Fitting a minibinder to Paenibacillus thioredoxin 1

A protein surface that mixes charged and hydrophobic side chains poses an awkward chemical problem. Covering the greasy parts is favorable, but any polar group that loses its water along the way needs a new partner. Thioredoxin 1 from Paenibacillus presents such a surface, and the binder here is a 73-residue miniprotein with four helices. Nothing has been tested at the bench: all structures and effects on binding are a model's predictions.

The target sequence is: MRTEVPRKHVPHITDREFDELTFGSEEPVLVFFGSRRCKICRELFPVAEAVAHDFRGRLQVYGVNADRYRHLFNRLRLKGIPHMVLFLGGEVKVRIGGYHPRQALADKLEEWVPAEQPGNGQQPRQ

The starting binder is: HNRLLSDEEKAELERLLDEAGLSEYAKALIRYFFNMEFNPDEFDEEAYREIKELAGEKAAEAYRRIWEYLRSR

Modelled complex:
Amino acid sequence: MRTEVPRKHVPHITDREFDELTFGSEEPVLVFFGSRRCKICRELFPVAEAVAHDFRGRLQVYGVNADRYRHLFNRLRLKGIPHMVLFLGGEVKVRIGGYHPRQALADKLEEWVPAEQPGNGQQPRQ
Amino acid sequence: HNRLLSDEEKAELERLLDEAGLSEYAKALIRYFFNMEFNPDEFDEEAYREIKELAGEKAAEAYRRIWEYLRSR
């Protein structure tokens, strides 16, 4: 219990929802592309859930079955799995291929993801 | 004949994972397998072995029991 890293569920989405949840989003979005038979993907997914927790309120995180939705994988010009794609302001900003441990992934995302997103343009006062 | 879980099946999956008394790591791993695709006709023995190696027997058996439950619906 004390040694466990907090995690937030990362839902998997379909190609029907994809454009709305990524290109159509005003919020930062990270998409994990993986497959069932990919060992590295299985090792990376718990890391993606940990990062989803670390970036809660700042980043939406989704998974996509790259085998089932191959056209999305190809449309984004991805090479190999696992792959993560960061969308900012409805545009692809960075593609992150391969395995990364939690801190390395978080460090990469901090370069791009804005500090805490205001709800109605306001931040909490402290 | 592979498919995605329905919203009701996803909720049931989360309930069953919580009842199994598993670590958050083990639950995330099992969730990954069920959320990628679900085959009610064929149990994934390789997934079972991988879960057992990574998260232990308790998690692997939970994976099997959840698959059996969901396929029976």

Each round makes one or more changes to the best design so far, the incumbent, and is judged against it. The starting binder has no reliably predicted position on the target.

Round 1 combines E12D in helix 1, F33Y in helix 2 and S72R in helix 4, and ranks lower. The changes shorten an acid, add a hydroxyl to a ring and introduce a positive charge, but neither design docks convincingly enough for contacts to explain the drop.

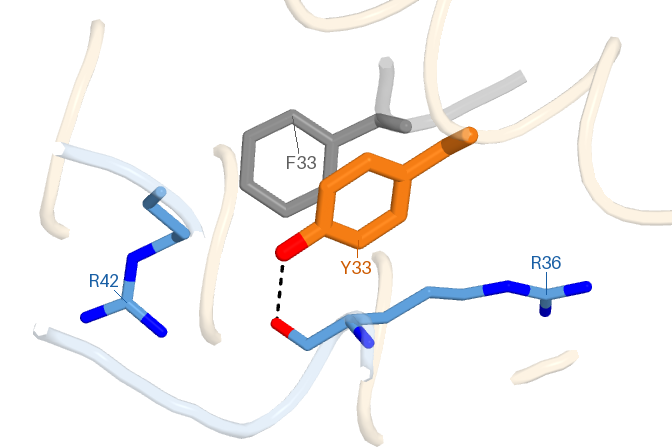
F33Y is shown with the old side chain in gray, the new one in orange, and target Arg36 and Arg42 in blue. These views use one predicted model apiece and draw its polar contacts as dashes; the discussion ignores those that don't recur across predictions.

Round 2 tries R31V, D44A and Y63V, which together are predicted to diminish binding. Small hydrophobic groups replace a charge in helix 2, a charge in a loop and a ring in helix 4. The binder's placement stays uncertain.

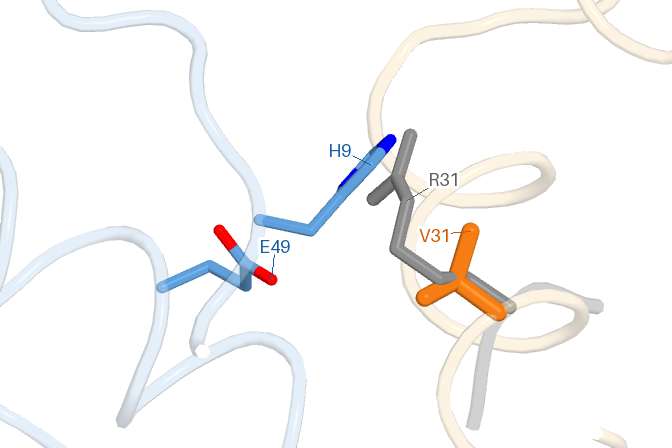
R31V is shown with target His9 and Glu49.

In round 3, K10Y, E24N and L29D leave the ranking about where it was. A ring on helix 1 and a relocated acid on helix 2 yield no clear binding mode, and the starting design stays.

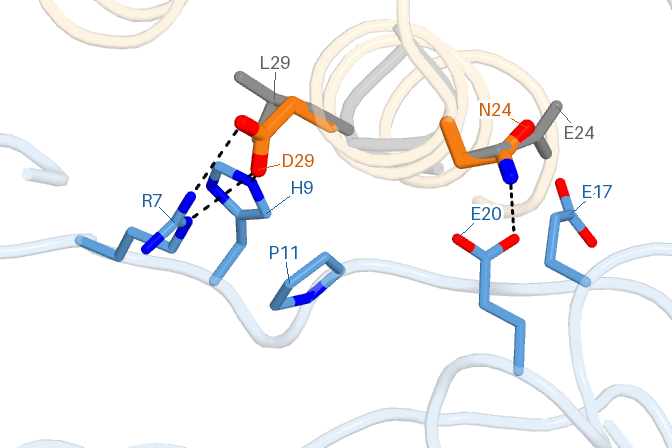
L29D and E24N appear with target Arg7, His9, Pro11, Glu17 and Glu20, with the old binder overlaid on the new pose.

Round 4, with R3Q, E24R and F33D, ranks lower. It removes a charge near the N-terminus, reverses one on helix 2 and trades a ring for an acid, with no dependable contacts to say which matters.

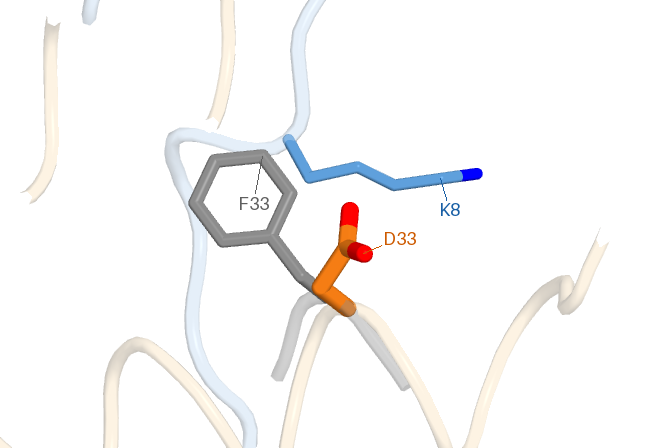
F33D appears with target Lys8, with the old binder overlaid on the new pose.

Round 5 brings Y32F, F33R and E37D, and predicted binding diminishes. Helix 2 loses a hydroxyl and swaps a ring for a cation, while an acid in the next loop shortens. The docking remains unresolved.

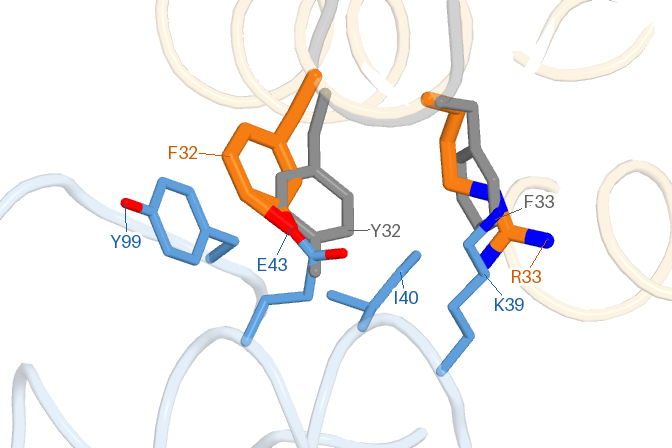
Y32F and F33R appear with target Lys39, Ile40, Glu43 and Tyr99, with the old binder overlaid on the new pose.

N2K, L29W and F33E make up round 6, which ranks lower. The opening loop gains a positive charge and helix 2 gains an indole and an acid, still without a settled interface.

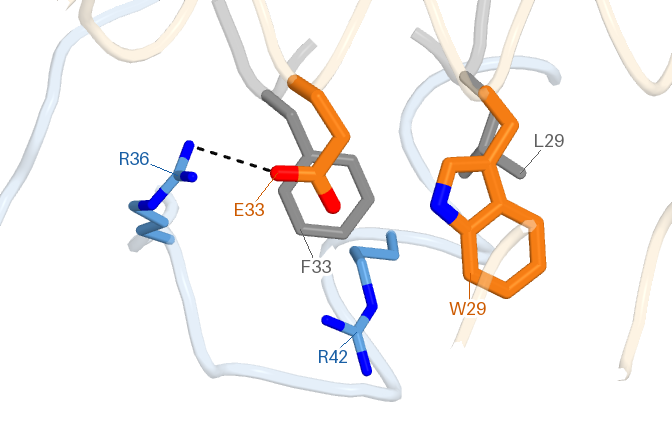
F33E and L29W are shown with target Arg36 and Arg42.

Round 7 tests Y32M alone, and it is predicted to diminish binding. This suggests that a flexible thioether cannot stand in for the phenol at this helix 2 position, though no trustworthy structure shows why.

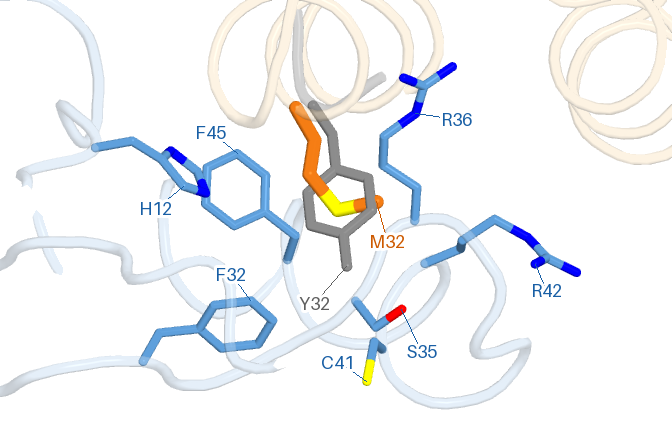
Y32M is shown with target His12, Phe32, Ser35, Arg36, Cys41, Arg42 and Phe45.

Round 8 makes the change R3E and ranks about level. Reversing this charge in the opening loop is not enough to settle the binder, and the change is dropped.

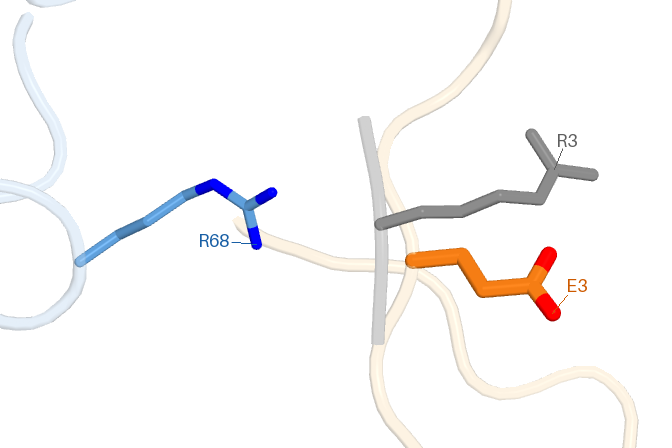
R3E is shown with target Arg68.

With E14Q, A28Q and L29V, round 9 ranks lower. Helix 1 loses an acid, and helix 2 takes on an amide and a beta-branched residue. Valine suits helices less well than leucine, but that is only a possible cause.

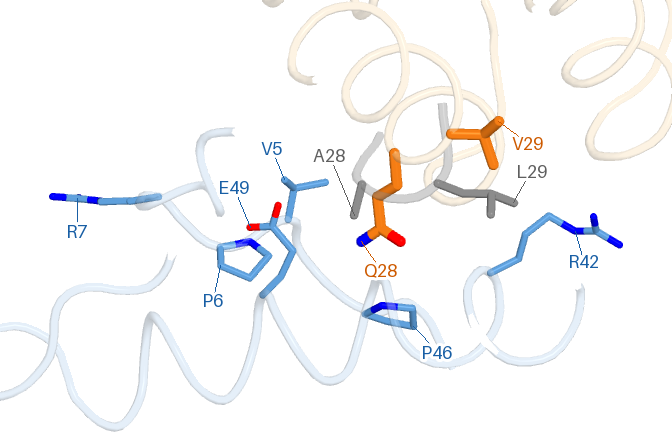
A28Q and L29V are shown with target Val5, Pro6, Arg7, Arg42, Pro46 and Glu49.

Round 10 isolates L29G, which is predicted to diminish binding. Glycine removes hydrophobic surface and may loosen helix 2, although there are no firm contacts to support either explanation.

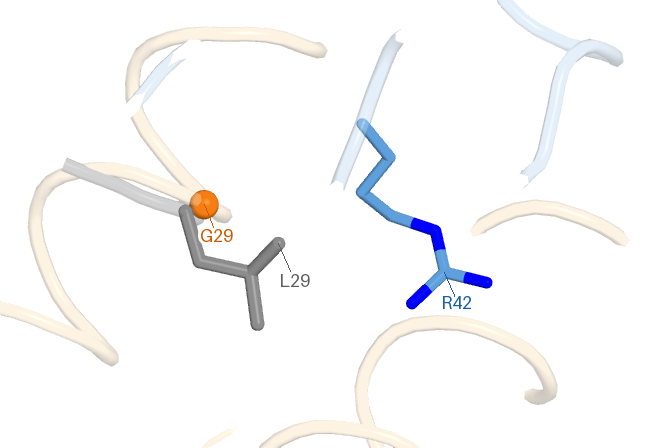
L29G is shown with target Arg42.

Round 11 applies R31E, E37S and D44L and ranks lower. One charge flips on helix 2 and two loop acids disappear. The binder still has no definite seat, so the cause is unclear.

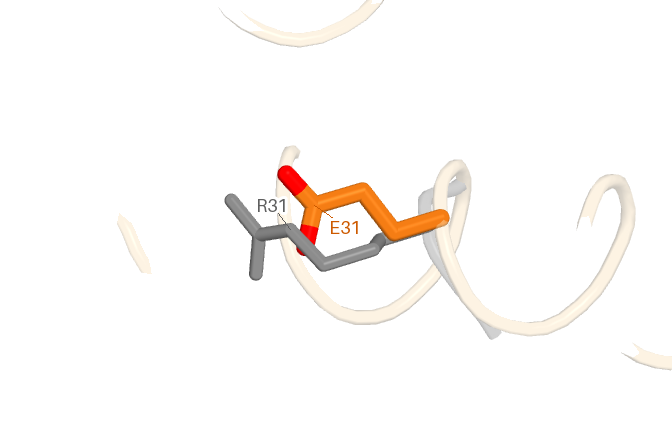
R31E is shown with the old binder overlaid on the new pose and no target residue near enough to draw.

Round 12 applies N35Y, M36T and E37D, and is predicted to boost binding greatly. The binder now has a well-defined position. Its Tyr35, at the end of helix 2, lies against target Val10, Pro11, His12 and Phe45. In the following loop, binder Thr36 touches target His12 and makes a backbone hydrogen bond to Asn65. Binder Asp37 makes a backbone hydrogen bond to target Arg36 and a salt bridge with Arg68.

A broad ring plausibly covers that largely nonpolar patch better than a small amide, while the loop supplies polar partners. No single change can take the credit, and E37D also featured in the lower-ranked round 5. All three pass into the new incumbent.

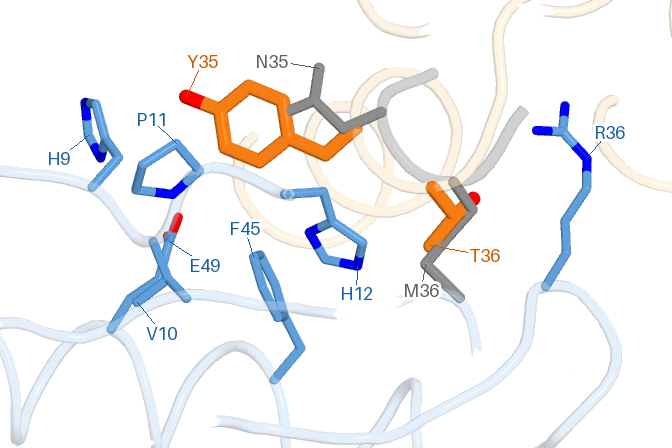
M36T and N35Y are shown with target His9, Val10, Pro11, His12, Arg36, Phe45 and Glu49.

Round 13 alters helix 2 with A28Y, R31L and F33E, and ranks far lower. In the incumbent, Ala28 sits against target Pro46, Arg31 touches target His9 and pairs with Glu49, and Phe33 rests on target Arg36 and Arg42. The variant no longer docks reliably. Crowding at position 28, the missing positive charge at 31 and the missing ring at 33 could each contribute.

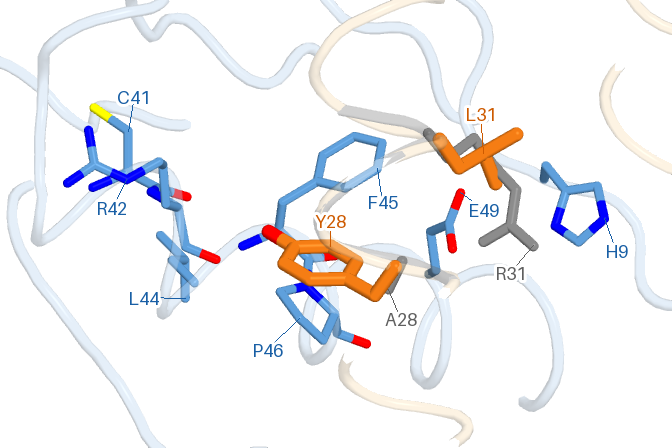
A28Y and R31L appear with target His9, Cys41, Arg42, Leu44, Phe45, Pro46 and Glu49, with the variant overlaid on the earlier pose.

Round 14 tests L54K alone and ranks higher. Leu54 on binder helix 3 has no consistent contact with the target, whereas lysine reaches target Glu43 to form a salt bridge. Binder Thr36 also picks up contact with target Arg36. The new charge pair is the likeliest reason for the gain, and Lys54 joins the incumbent.

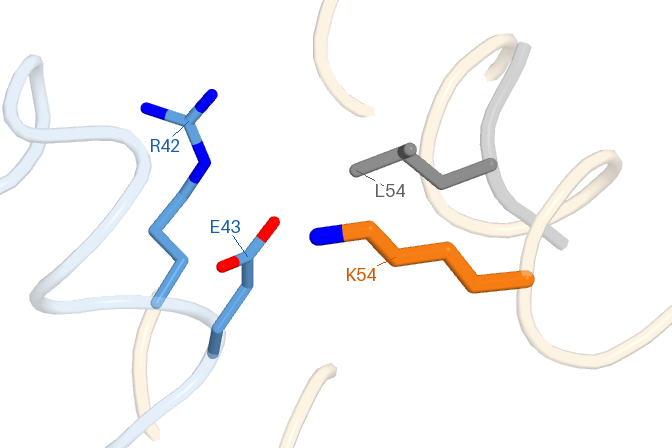
L54K is shown with target Arg42 and Glu43.

In round 15, Y35L, D37E and K54L are predicted to diminish binding sharply. The changes affect the binder's ring on target His12 and its salt bridges to target Arg68 and Glu43, and no clear placement survives. K54L simply undoes the previous gain, so the larger fall suggests that the ring at 35, the shorter acid at 37 or both also matter.

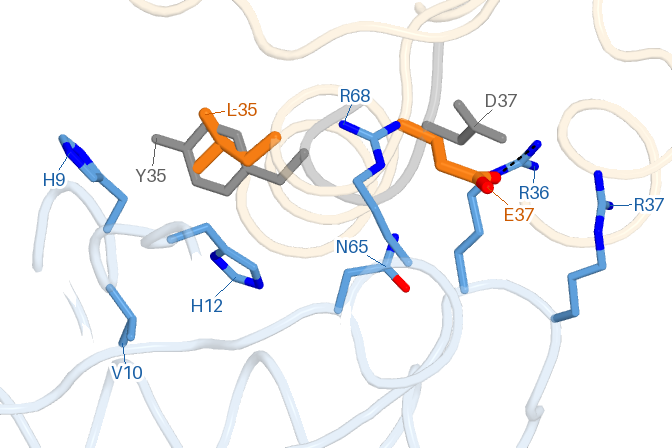
Y35L and D37E are shown with target His9, Val10, His12, Arg36, Arg37, Asn65 and Arg68.

Round 16 combines R3D, K10Y and F33W, and ranks far higher. Binder Arg3 only grazes the like-charged target Arg68, while Asp3 forms a salt bridge with it. On helix 1, Lys10 just brushes target His12, while Tyr10 lies against target Pro6. Trp33 keeps the phenylalanine's backbone hydrogen bond to target Arg36 and its contact with Arg36 and Arg42, perhaps offering these cations a larger, more electron-rich face.

The binder also shifts. Its Leu4 meets target Thr14, its Glu46 pairs with target Arg42, and its Thr36 moves a backbone hydrogen bond from target Asn65 to Arg36. In exchange, binder Arg31 loses its packing against target Glu49, and binder Asp37 its backbone bond to target Arg36. The gain belongs to the set, and all three changes carry forward.

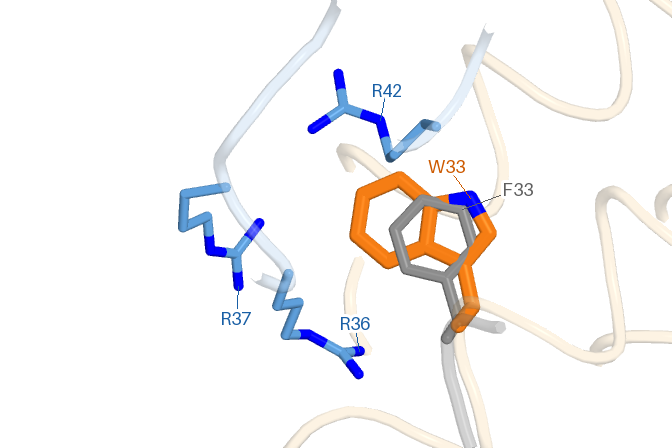
F33W is shown with target Arg36, Arg37 and Arg42.

Round 17 makes the reversal Y10K, which is predicted to diminish binding. The lysine finds no lasting partner in place of the ring's contact with target Pro6. Binder Asp3 loses its salt bridge to target Arg68, and binder Thr36 its backbone bond to target Arg36. New contacts, from binder Leu4 to target Ile13 and from binder Asp37 and Tyr63 to target Arg36, apparently do not compensate. Tyr10 thus helps in its own right, possibly because aromatic rings stack well on proline, and it stays.

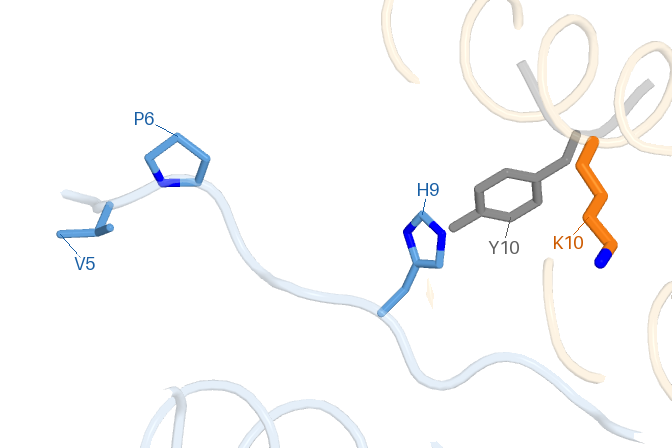
Y10K is shown with target Val5, Pro6 and His9.

Round 18 introduces L29W, Y32T and E50W, and ranks far lower. The incumbent's Tyr32 nestles among target His12, Phe32, Ser35, Cys41, Arg42 and Phe45 and hydrogen-bonds to the Ser35 backbone. Its Glu50 on helix 3 pairs with target Arg42, and its Leu29 skims target Arg42 and Pro46.

The variant sits differently, with Trp29 along target Lys8 to Pro11, Trp50 against target Lys8, and Thr32 hydrogen-bonded to the backbone of target His12. These contacts seem a poor trade for a well-enclosed tyrosine and a salt bridge, though the three changes cannot be separated.

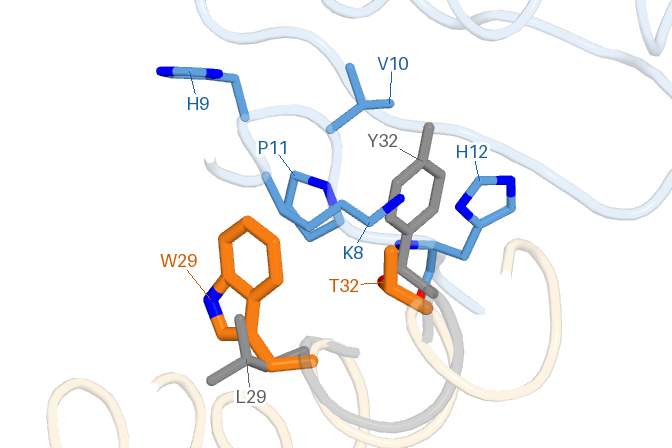
Y32T and L29W appear with target Lys8, His9, Val10, Pro11 and His12, with the old binder overlaid on the new pose.

The best design overall comes from round 16 and carries R3D, K10Y, F33W, N35Y, M36T, E37D and L54K. It ranks far higher than the start, and its interface is predicted with confidence.

Its sequence is: HNDLLSDEEYAELERLLDEAGLSEYAKALIRYWFYTDFNPDEFDEEAYREIKEKAGEKAAEAYRRIWEYLRSR

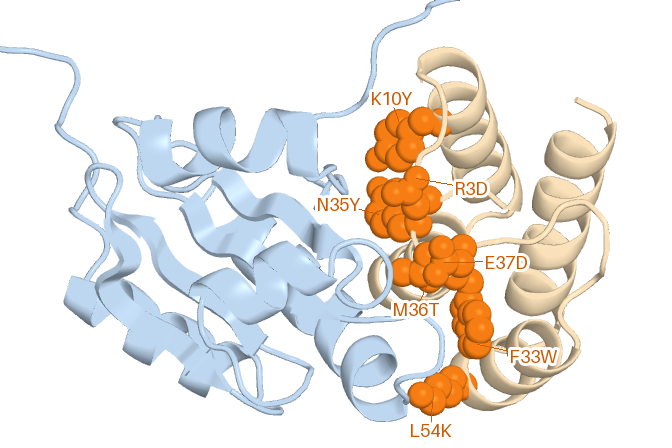
The whole final complex shows the target in pale blue and the binder in pale orange, with side chains that differ from the start as orange spheres.

For this target, the predictions favor an aromatic center on binder helix 2. Tyr32 fits beside target Cys41 and Phe45 with a hydrogen bond to the Ser35 backbone, Trp33 lies against target Arg36 and Arg42, and Tyr35 covers target His12 and Phe45. Small residues flank them, with Ala28 against target Pro46 and Thr36 against target Ser35 and Arg36. Helix 1 adds a further ring, Tyr10, on target Pro6.

Around that center, the predictions favor complementary charges. Binder Asp3 and Asp37 pair with target Arg68, and binder Asp44, Glu46 and Glu50 meet the cluster of target Arg36, Arg37 and Arg42. Where the target is acidic, binder Arg31 pairs with its Glu49 and binder Lys54 with its Glu43. Single changes support Tyr10, Tyr32 and Lys54 directly, while the rest lean on grouped changes and modelled contacts.

The predictions argue against giving up the tyrosine at binder position 10 or 32, and against glycine at 29. With less certainty, they also disfavor bulk at 28, loss of the arginine at 31 or the ring at 35, and any charged replacement for the ring at 33, even though the neighboring target arginines make an acid look tempting.